Mutating a nanobody against a limonene-1,2-epoxide hydrolase family protein

The target is a limonene-1,2-epoxide hydrolase family protein from Alphaproteobacteria.

Target sequence: MSGNAQDVVIGFCEAWDRSDIDAILGYLAPDVVYQNVPAPVMHGRDEAAQFLVPLLKKASKIEFKLLSIAVSASGDQVLTERLDRLHFATGVVDIPLMGIFVVRNGQISEWRDYADNGPVVAQFVEAKIDLSKLD

Starting nanobody, numbered sequentially along the chain: EVQLVESGGGLVQPGGSLRLSCAASGFTFSNYIMSWVRQAPGKGLEWVSYISQDGDLTNYADSVKGRFTISRDNSKNTLYLQMNSLRAEDTASYYCARNHPYGYVVAVWGQGTLVTVSS

Structure prediction before any mutation:
Amino acid sequence: MSGNAQDVVIGFCEAWDRSDIDAILGYLAPDVVYQNVPAPVMHGRDEAAQFLVPLLKKASKIEFKLLSIAVSASGDQVLTERLDRLHFATGVVDIPLMGIFVVRNGQISEWRDYADNGPVVAQFVEAKIDLSKLD
Amino acid sequence: EVQLVESGGGLVQPGGSLRLSCAASGFTFSNYIMSWVRQAPGKGLEWVSYISQDGDLTNYADSVKGRFTISRDNSKNTLYLQMNSLRAEDTASYYCARNHPYGYVVAVWGQGTLVTVSS
């Protein structure tokens, strides 16, 4: 099971690297719990998509550069060290972060990302990114 | 209607202090990460600081660390920026900003309040 959970998370990161929106959402369980700590928790794939899809449409490319990966002794929790690089017409946003995923039945049921939020907010401000206005 | 209204700007001498306020209305203030952003004349936007929903987590741009303090009073729907040891390079319009509900992106802006630091 540990290789299965790890393979799911690696596949998830690869789906981001190829900008495959359908694959990205398909890795998420229908009842996924997703959070960019300490922002409010998103409950369910539909709520997660309300954030992720605008981001994917606004960026020309998003990379989940997987730097380190570890699996819990239980085999169902996957910890990642990543550099998430978001390419926009107006600039690049680099987010060094640690994430935890809980995998159940081949899908991600929990996803929490932890980053130094100040520098991240600064980059979005400087690139003038506004997710509230999307086509 | 969501509104953010800044006040407290003005002319101050170098080394002086000002306290900016931002009155929020039209949304549940305590649910949102809030930021201060500034724009010096003829320059781009520069993020200054943010504060978490309950005030427990703050962060600052390197240019203001140790001189500026962000705070909030959720019972009054008000965001604050205490600015001490002001310098000429702090001259800017200061904007109150509401972050996106799910992340780090700034989504809603106030009209700004001008701070001029000059001898």
């Amino acid at each position: 099971m540990s290789g299965n959970a790890q393979d799911v998370v690696i596949g998830f990161c690869e789906a981001w690297d190829r900008s495959d929106i359908d694959a990205i959402l398909g890795y998420l369980a229908p009842d996924v719990v997703y959070q960019n700590v300490p922002a409010p928790v998103m409950h369910g794939r539909d709520e997660a998509a309300q954030f992720l899809v605008p981001l994917l449409k606004k960026a020309s490319k998003i990379e989940f550069k997987l730097l380190s990966i570890a699996v819990s002794a239980s085999g169902d929790q996957v910890l990642t060290e990543r550099l998430d690089r978001l390419h926009f017409a107006t600039g690049v946003v680099d987010i060094p972060l640690m994430g935890i995923f809980v995998v159940r039945n081949g899908q991600i049921s929990e996803w929490r990302d932890y980053a130094d939020n100040g520098p991240v907010v600064a980059q979005f401000v400087e690139a003038k990114i506004d997710l509230s206005k999307l086509d | 209607e969501v509104q953010l209204v800044e006040s407290g700007g003005g002319l101050v001498q170098p080394g002086g202090s000002l306290r900016l306020s931002c009155a929020a209305s039209g949304f549940t203030f305590s649910n949102y990460i809030m930021s201060w952003v500034r724009q010096a004349p003829g320059k781009g936007l520069e993020w200054v600081s943010y504060i978490s929903q309950d005030g427990d987590l703050t962060n600052y741009a390197d240019s203001v660390k140790g001189r500026f303090t962000i705070s909030r009073d959720n019972s009054k729907n008000t965001l604050y920026l205490q600015m001490n040891s002001l310098r000429a390079e702090d001259t800017a319009s200061y904007y109150c900003a509401r972050n996106h509900p799910y992340g780090y992106v700034v989504a809603v802006w106030g009209q700004g309040t001008l701070v001029t630091v000059s001898s």

Nothing here is measured; all structures and effects on binding are computed.

Step 1. Binding affinity following Y104E, in the binder's CDR3, is predicted to be far lower. Y104 rests against target N36, N117 and V120 and hydrogen-bonds to N117, whereas the variant cannot be placed reliably. Glutamate probably sacrifices the ring's packing and puts a charge where it is poorly solvated. The starting design remains the incumbent.

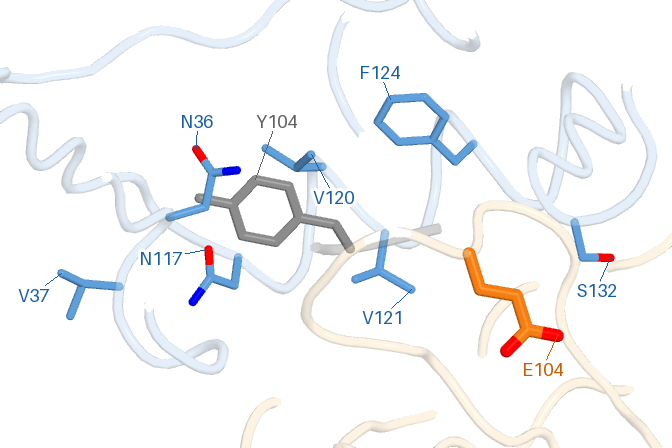
Y104E laid onto the earlier pose, with the old side chain gray, the new one orange and target residues, including N36, N117 and V120, blue. These views use one predicted model apiece and draw its polar contacts as dashes; the text counts only contacts that most of the models share.

Step 2. Y104W/V106I versus the incumbent: the variant is predicted to bind tighter. W104 keeps the hydrogen bond to target N117 and trades N36 and V120 for P38 and V121. At binder position 106, contact with target V125 gives way to a backbone-to-backbone hydrogen bond with L131. Either mutation could be responsible, and both are carried forward.

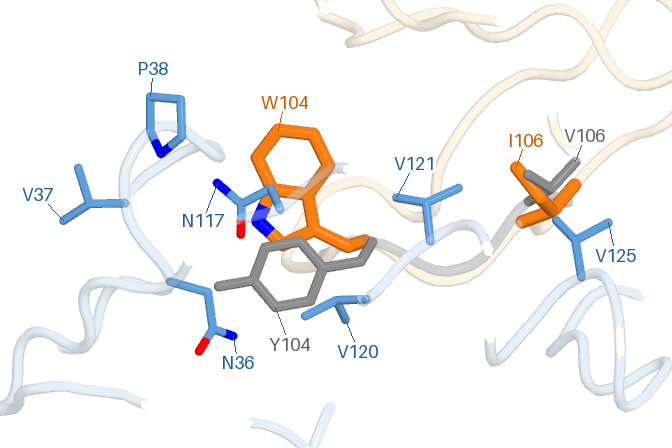
Y104W/V106I with target N36, P38, N117, V120, V121 and V125.

Step 3. In a word, the prediction for A107H is neutral. Alanine at this CDR3 position only grazes target S132. Histidine makes fuller contact with that loop residue, to no apparent benefit, so A107 stays.

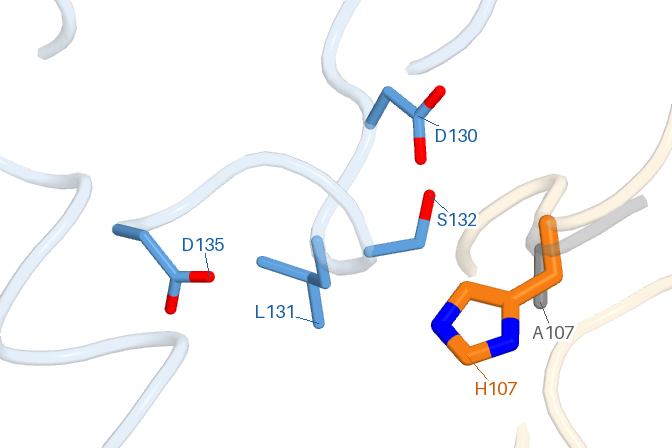
A107H beside target D130, L131, S132 and D135.

Step 4. Against this target, G103L is modelled as a far worse binder than the incumbent. G103 in CDR3 lightly touches target N36, A39 and F51, and with leucine no convincing pose emerges. There may be no room for the side chain, or the loop may need glycine's backbone freedom. G103 is kept.

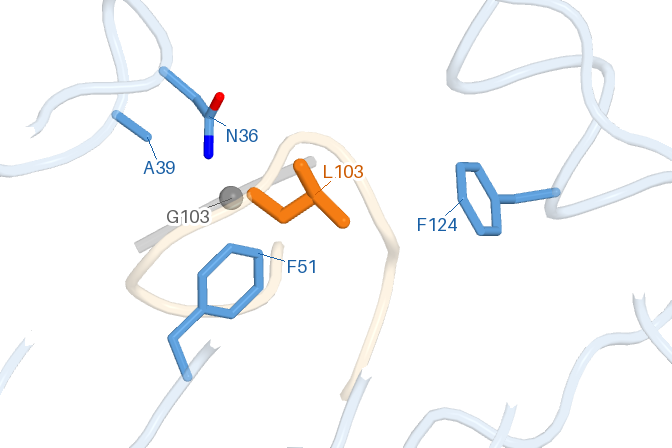
G103L among target N36, A39, F51 and F124.

Step 5. Note on Y50W, in CDR2: predicted binding stays about level. Tyrosine meets target N117 and G118, tryptophan only N117. Elsewhere, binder Y102 gains target E47 and W104 hydrogen-bonds to the backbone of target N36 and V37, but W104 loses target V121 and binder H100 loses L131. The changes seem to cancel, and Y50 stays.

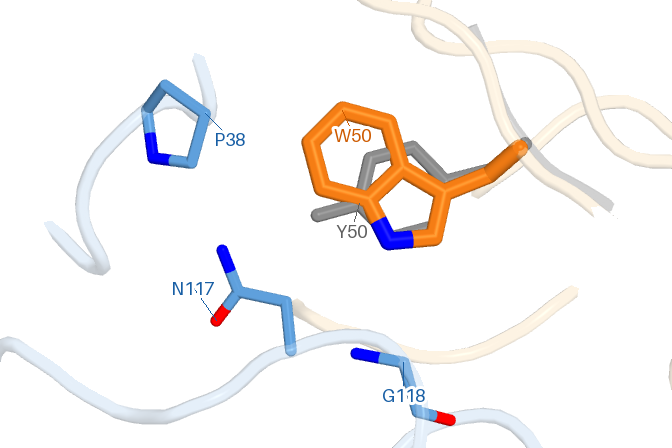
Y50W with target P38, N117 and G118.

Step 6. Should the binder carry P101S, its affinity is expected to hold steady. The CDR3 proline skims target A39 and P40, while serine hydrogen-bonds to target D135 through both backbone and side chain. Those bonds may merely replace bonds to water. The mutation is dropped.

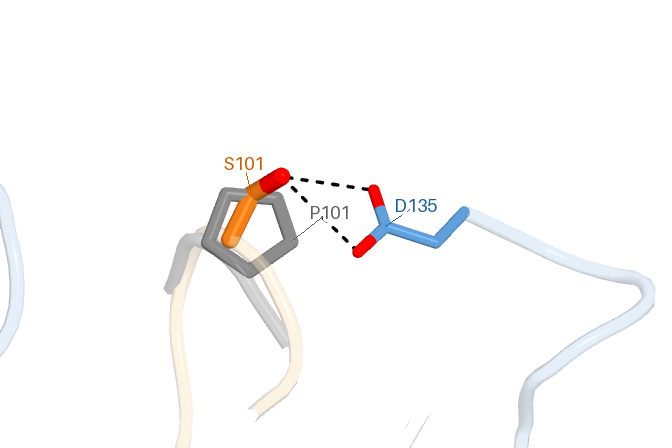
P101S with target D135.

Step 7. Computed affinity following S35A turns out far lower. S35, in CDR1, has only marginal contact with target V121, yet the alanine variant has no dependable pose. Target contacts do not explain this; the hydroxyl may support the nanobody's own structure. S35 stays.

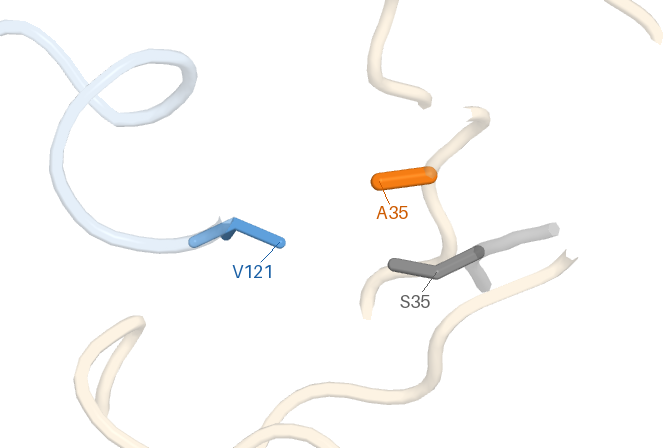
S35A near target V121.

Step 8. N31H versus the incumbent: the two are predicted to bind about the same. Either side chain at this CDR1 position just brushes target P40, which suggests a place on the rim of the interface. N31 is retained.

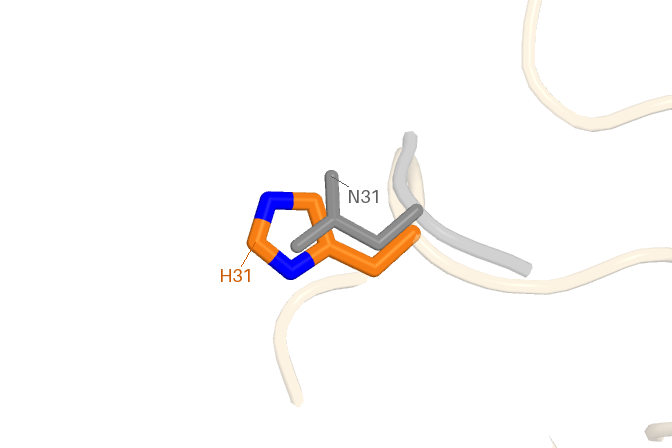
N31H, with no target residue close enough to draw.

Step 9. Summed up briefly, the prediction for Y102G is far better. The CDR3 tyrosine lies against target M42 and F51; glycine gives up both but keeps the backbone hydrogen bond to target N36. Binder W104 leaves target V121 and gains I95 and F124, and binder N59 gains target G118. Removing the ring plausibly lets the loop seat its tryptophan on a better hydrophobic surface. This variant becomes the incumbent.

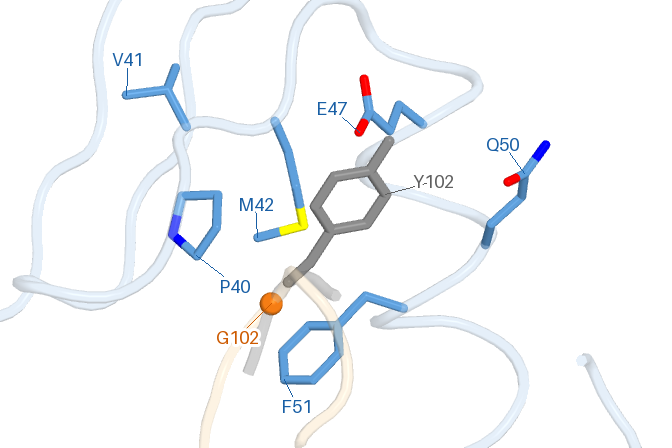
Y102G with target P40, M42, E47, Q50 and F51.

Step 10. Against the target, I106Y is predicted to be a much poorer binder than the incumbent. I106 pairs its backbone with that of target L131, and the tyrosine variant finds no trustworthy pose. Although that bond needs no particular side chain, a bulky ring could push the backbones apart. I106 stays.

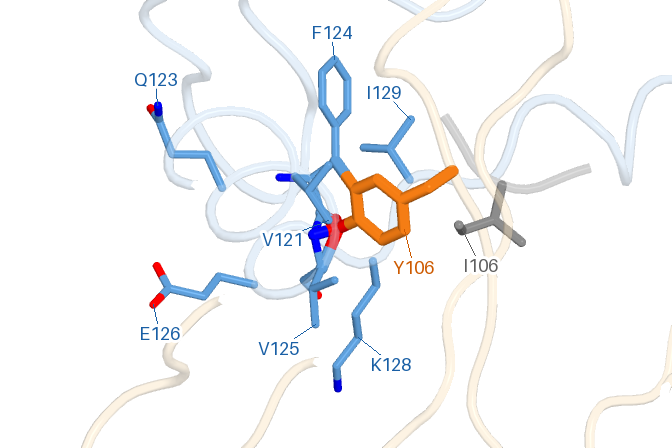
I106Y near target V121, F124, V125, K128 and I129.

Step 11. Note on N59W/G102Y: predicted binding drops steeply. In the incumbent, N59 of CDR2 sits against target G118 and G102 bonds to target N36; the variant cannot be positioned with confidence. Restoring tyrosine undoes step 9 and may account for the loss, so the effect of W59 alone is unknown. Neither is kept.

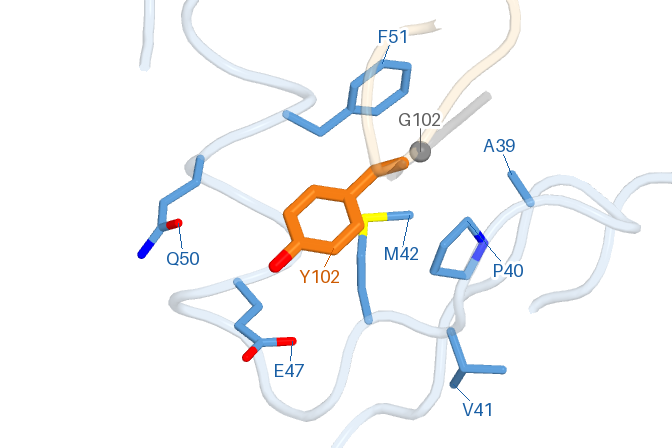
G102Y with target P40, M42, E47 and F51.

Step 12. Should the binder carry G102N/W104Y, its affinity is expected to fall. N102 keeps the backbone bond to target N36 and adds contact with M42 and F51, while binder H100 loses F51. Y104 still meets target N36, I95, V120 and F124 but lacks tryptophan's packing and hydrogen bond with N117. That loss is a plausible cause, though the pair does not isolate it. The incumbent stands.

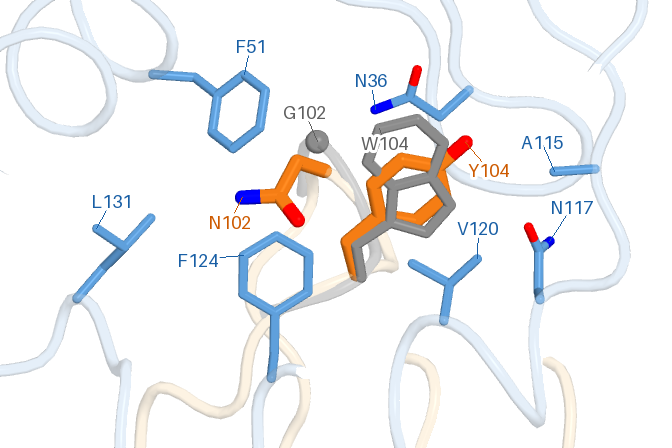
G102N/W104Y with target N36, F51, N117, V120 and F124.

Step 13. Predicted affinity following N31G/G102N is essentially unchanged. Binder position 31 still only grazes target P40. N102 again holds target N36 and reaches M42 and F51, while binder V105 takes over from H100 in contacting F51. Asparagine thus appears tolerable at 102, which points toward W104Y as the likelier cost in step 12. Neither mutation is adopted.

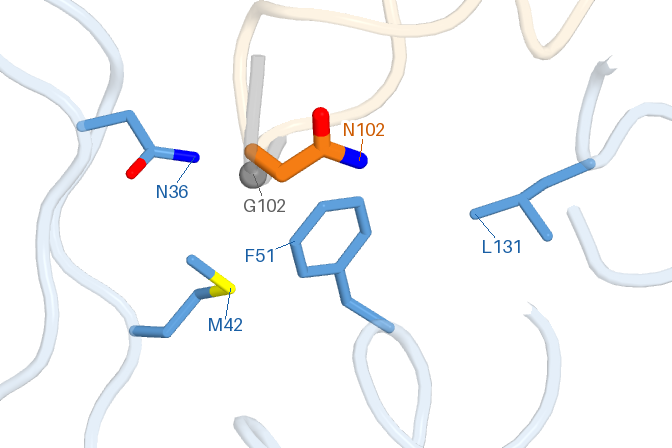
G102N with target N36, M42, F51 and L131.

Step 14. A107G versus the incumbent: modelled binding is about equal. Both residues make only glancing contact with target L131 and S132, so the methyl group seems to contribute little. A107 remains.

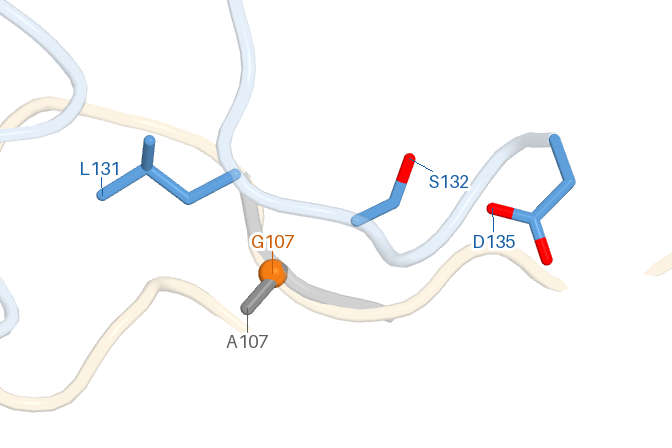
A107G beside target L131, S132 and D135.

Step 15. In a word, the prediction for N99G is worse. N99 in CDR3 faintly touches target V121, and glycine makes no lasting contact. So small a change hardly explains the result; glycine may instead loosen the base of the loop. N99 stays.

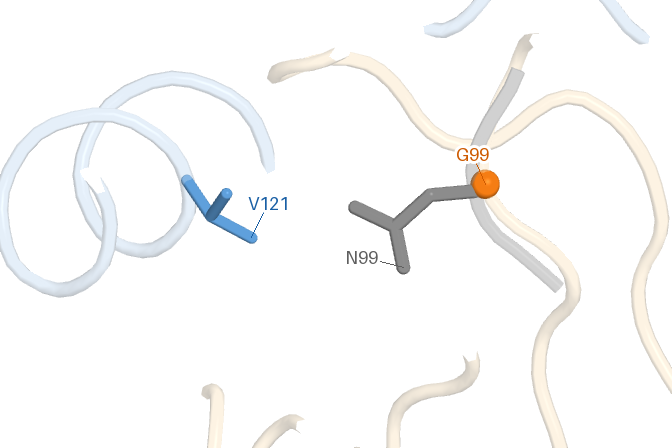
N99G near target V121.

Step 16. Against the target, A107D is predicted to be a better binder than the incumbent. Where alanine skims target L131 and S132, aspartate settles against L131, and binder V105 gains target F51. Since histidine and glycine change little here, the short, charged side chain may help position the loop, although no salt bridge is seen. D107 is carried forward.

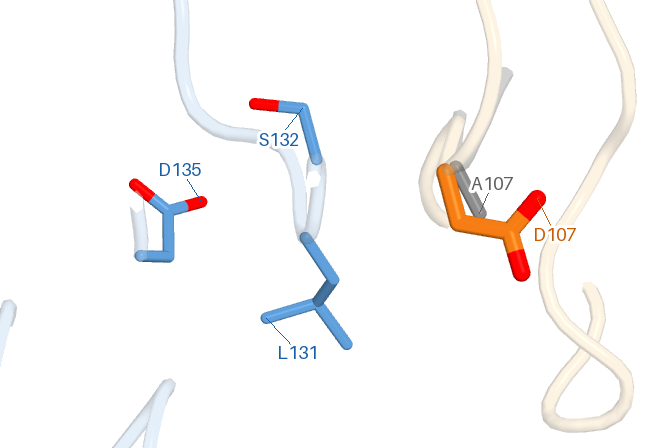
A107D beside target L131, S132 and D135.

The best design overall is Y102G/Y104W/V106I/A107D, which has a confidently modelled interface and is predicted to bind far better than the start.

Final sequence: EVQLVESGGGLVQPGGSLRLSCAASGFTFSNYIMSWVRQAPGKGLEWVSYISQDGDLTNYADSVKGRFTISRDNSKNTLYLQMNSLRAEDTASYYCARNHPGGWVIDVWGQGTLVTVSS

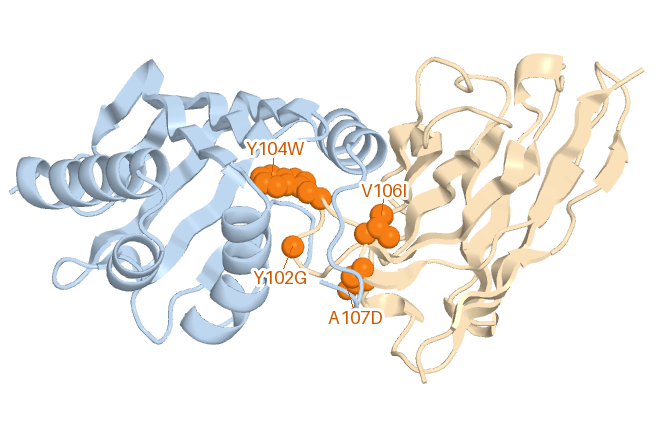
The final complex, with the target pale blue, the binder pale orange and the side chains that differ from the start as orange spheres.

The predictions favor a binder whose CDR3 combines hydrophobic packing with backbone hydrogen bonds. Tryptophan at 104 covers target N36, I95, V120 and F124 and bonds to N117. Binder H100 and V105 both meet target F51 and L131, and aspartate is the preferred residue tried at 107, also against L131. Glycine at 102, where asparagine seems tolerated too, and isoleucine at 106 supply backbone bonds to target N36 and L131 respectively.

Around this loop, the binder's nonpolar framework residues V37, L45 and W47 cover the target helix at V125, and binder Y50 and N59 meet it near N117 and G118. Binder I33, Q53 and L57 line the target's P38 to P40 loop, and binder W109 bonds to target D130. Most of these supporting positions are untested.

The predictions disfavor glutamate at binder position 104, tyrosine at 102 or 106, leucine at 103, and trimming S35 or N99, however little those two touch the target. Added contacts do not by themselves improve predicted binding, and removing a side chain can help when it appears to let a neighbor fit better.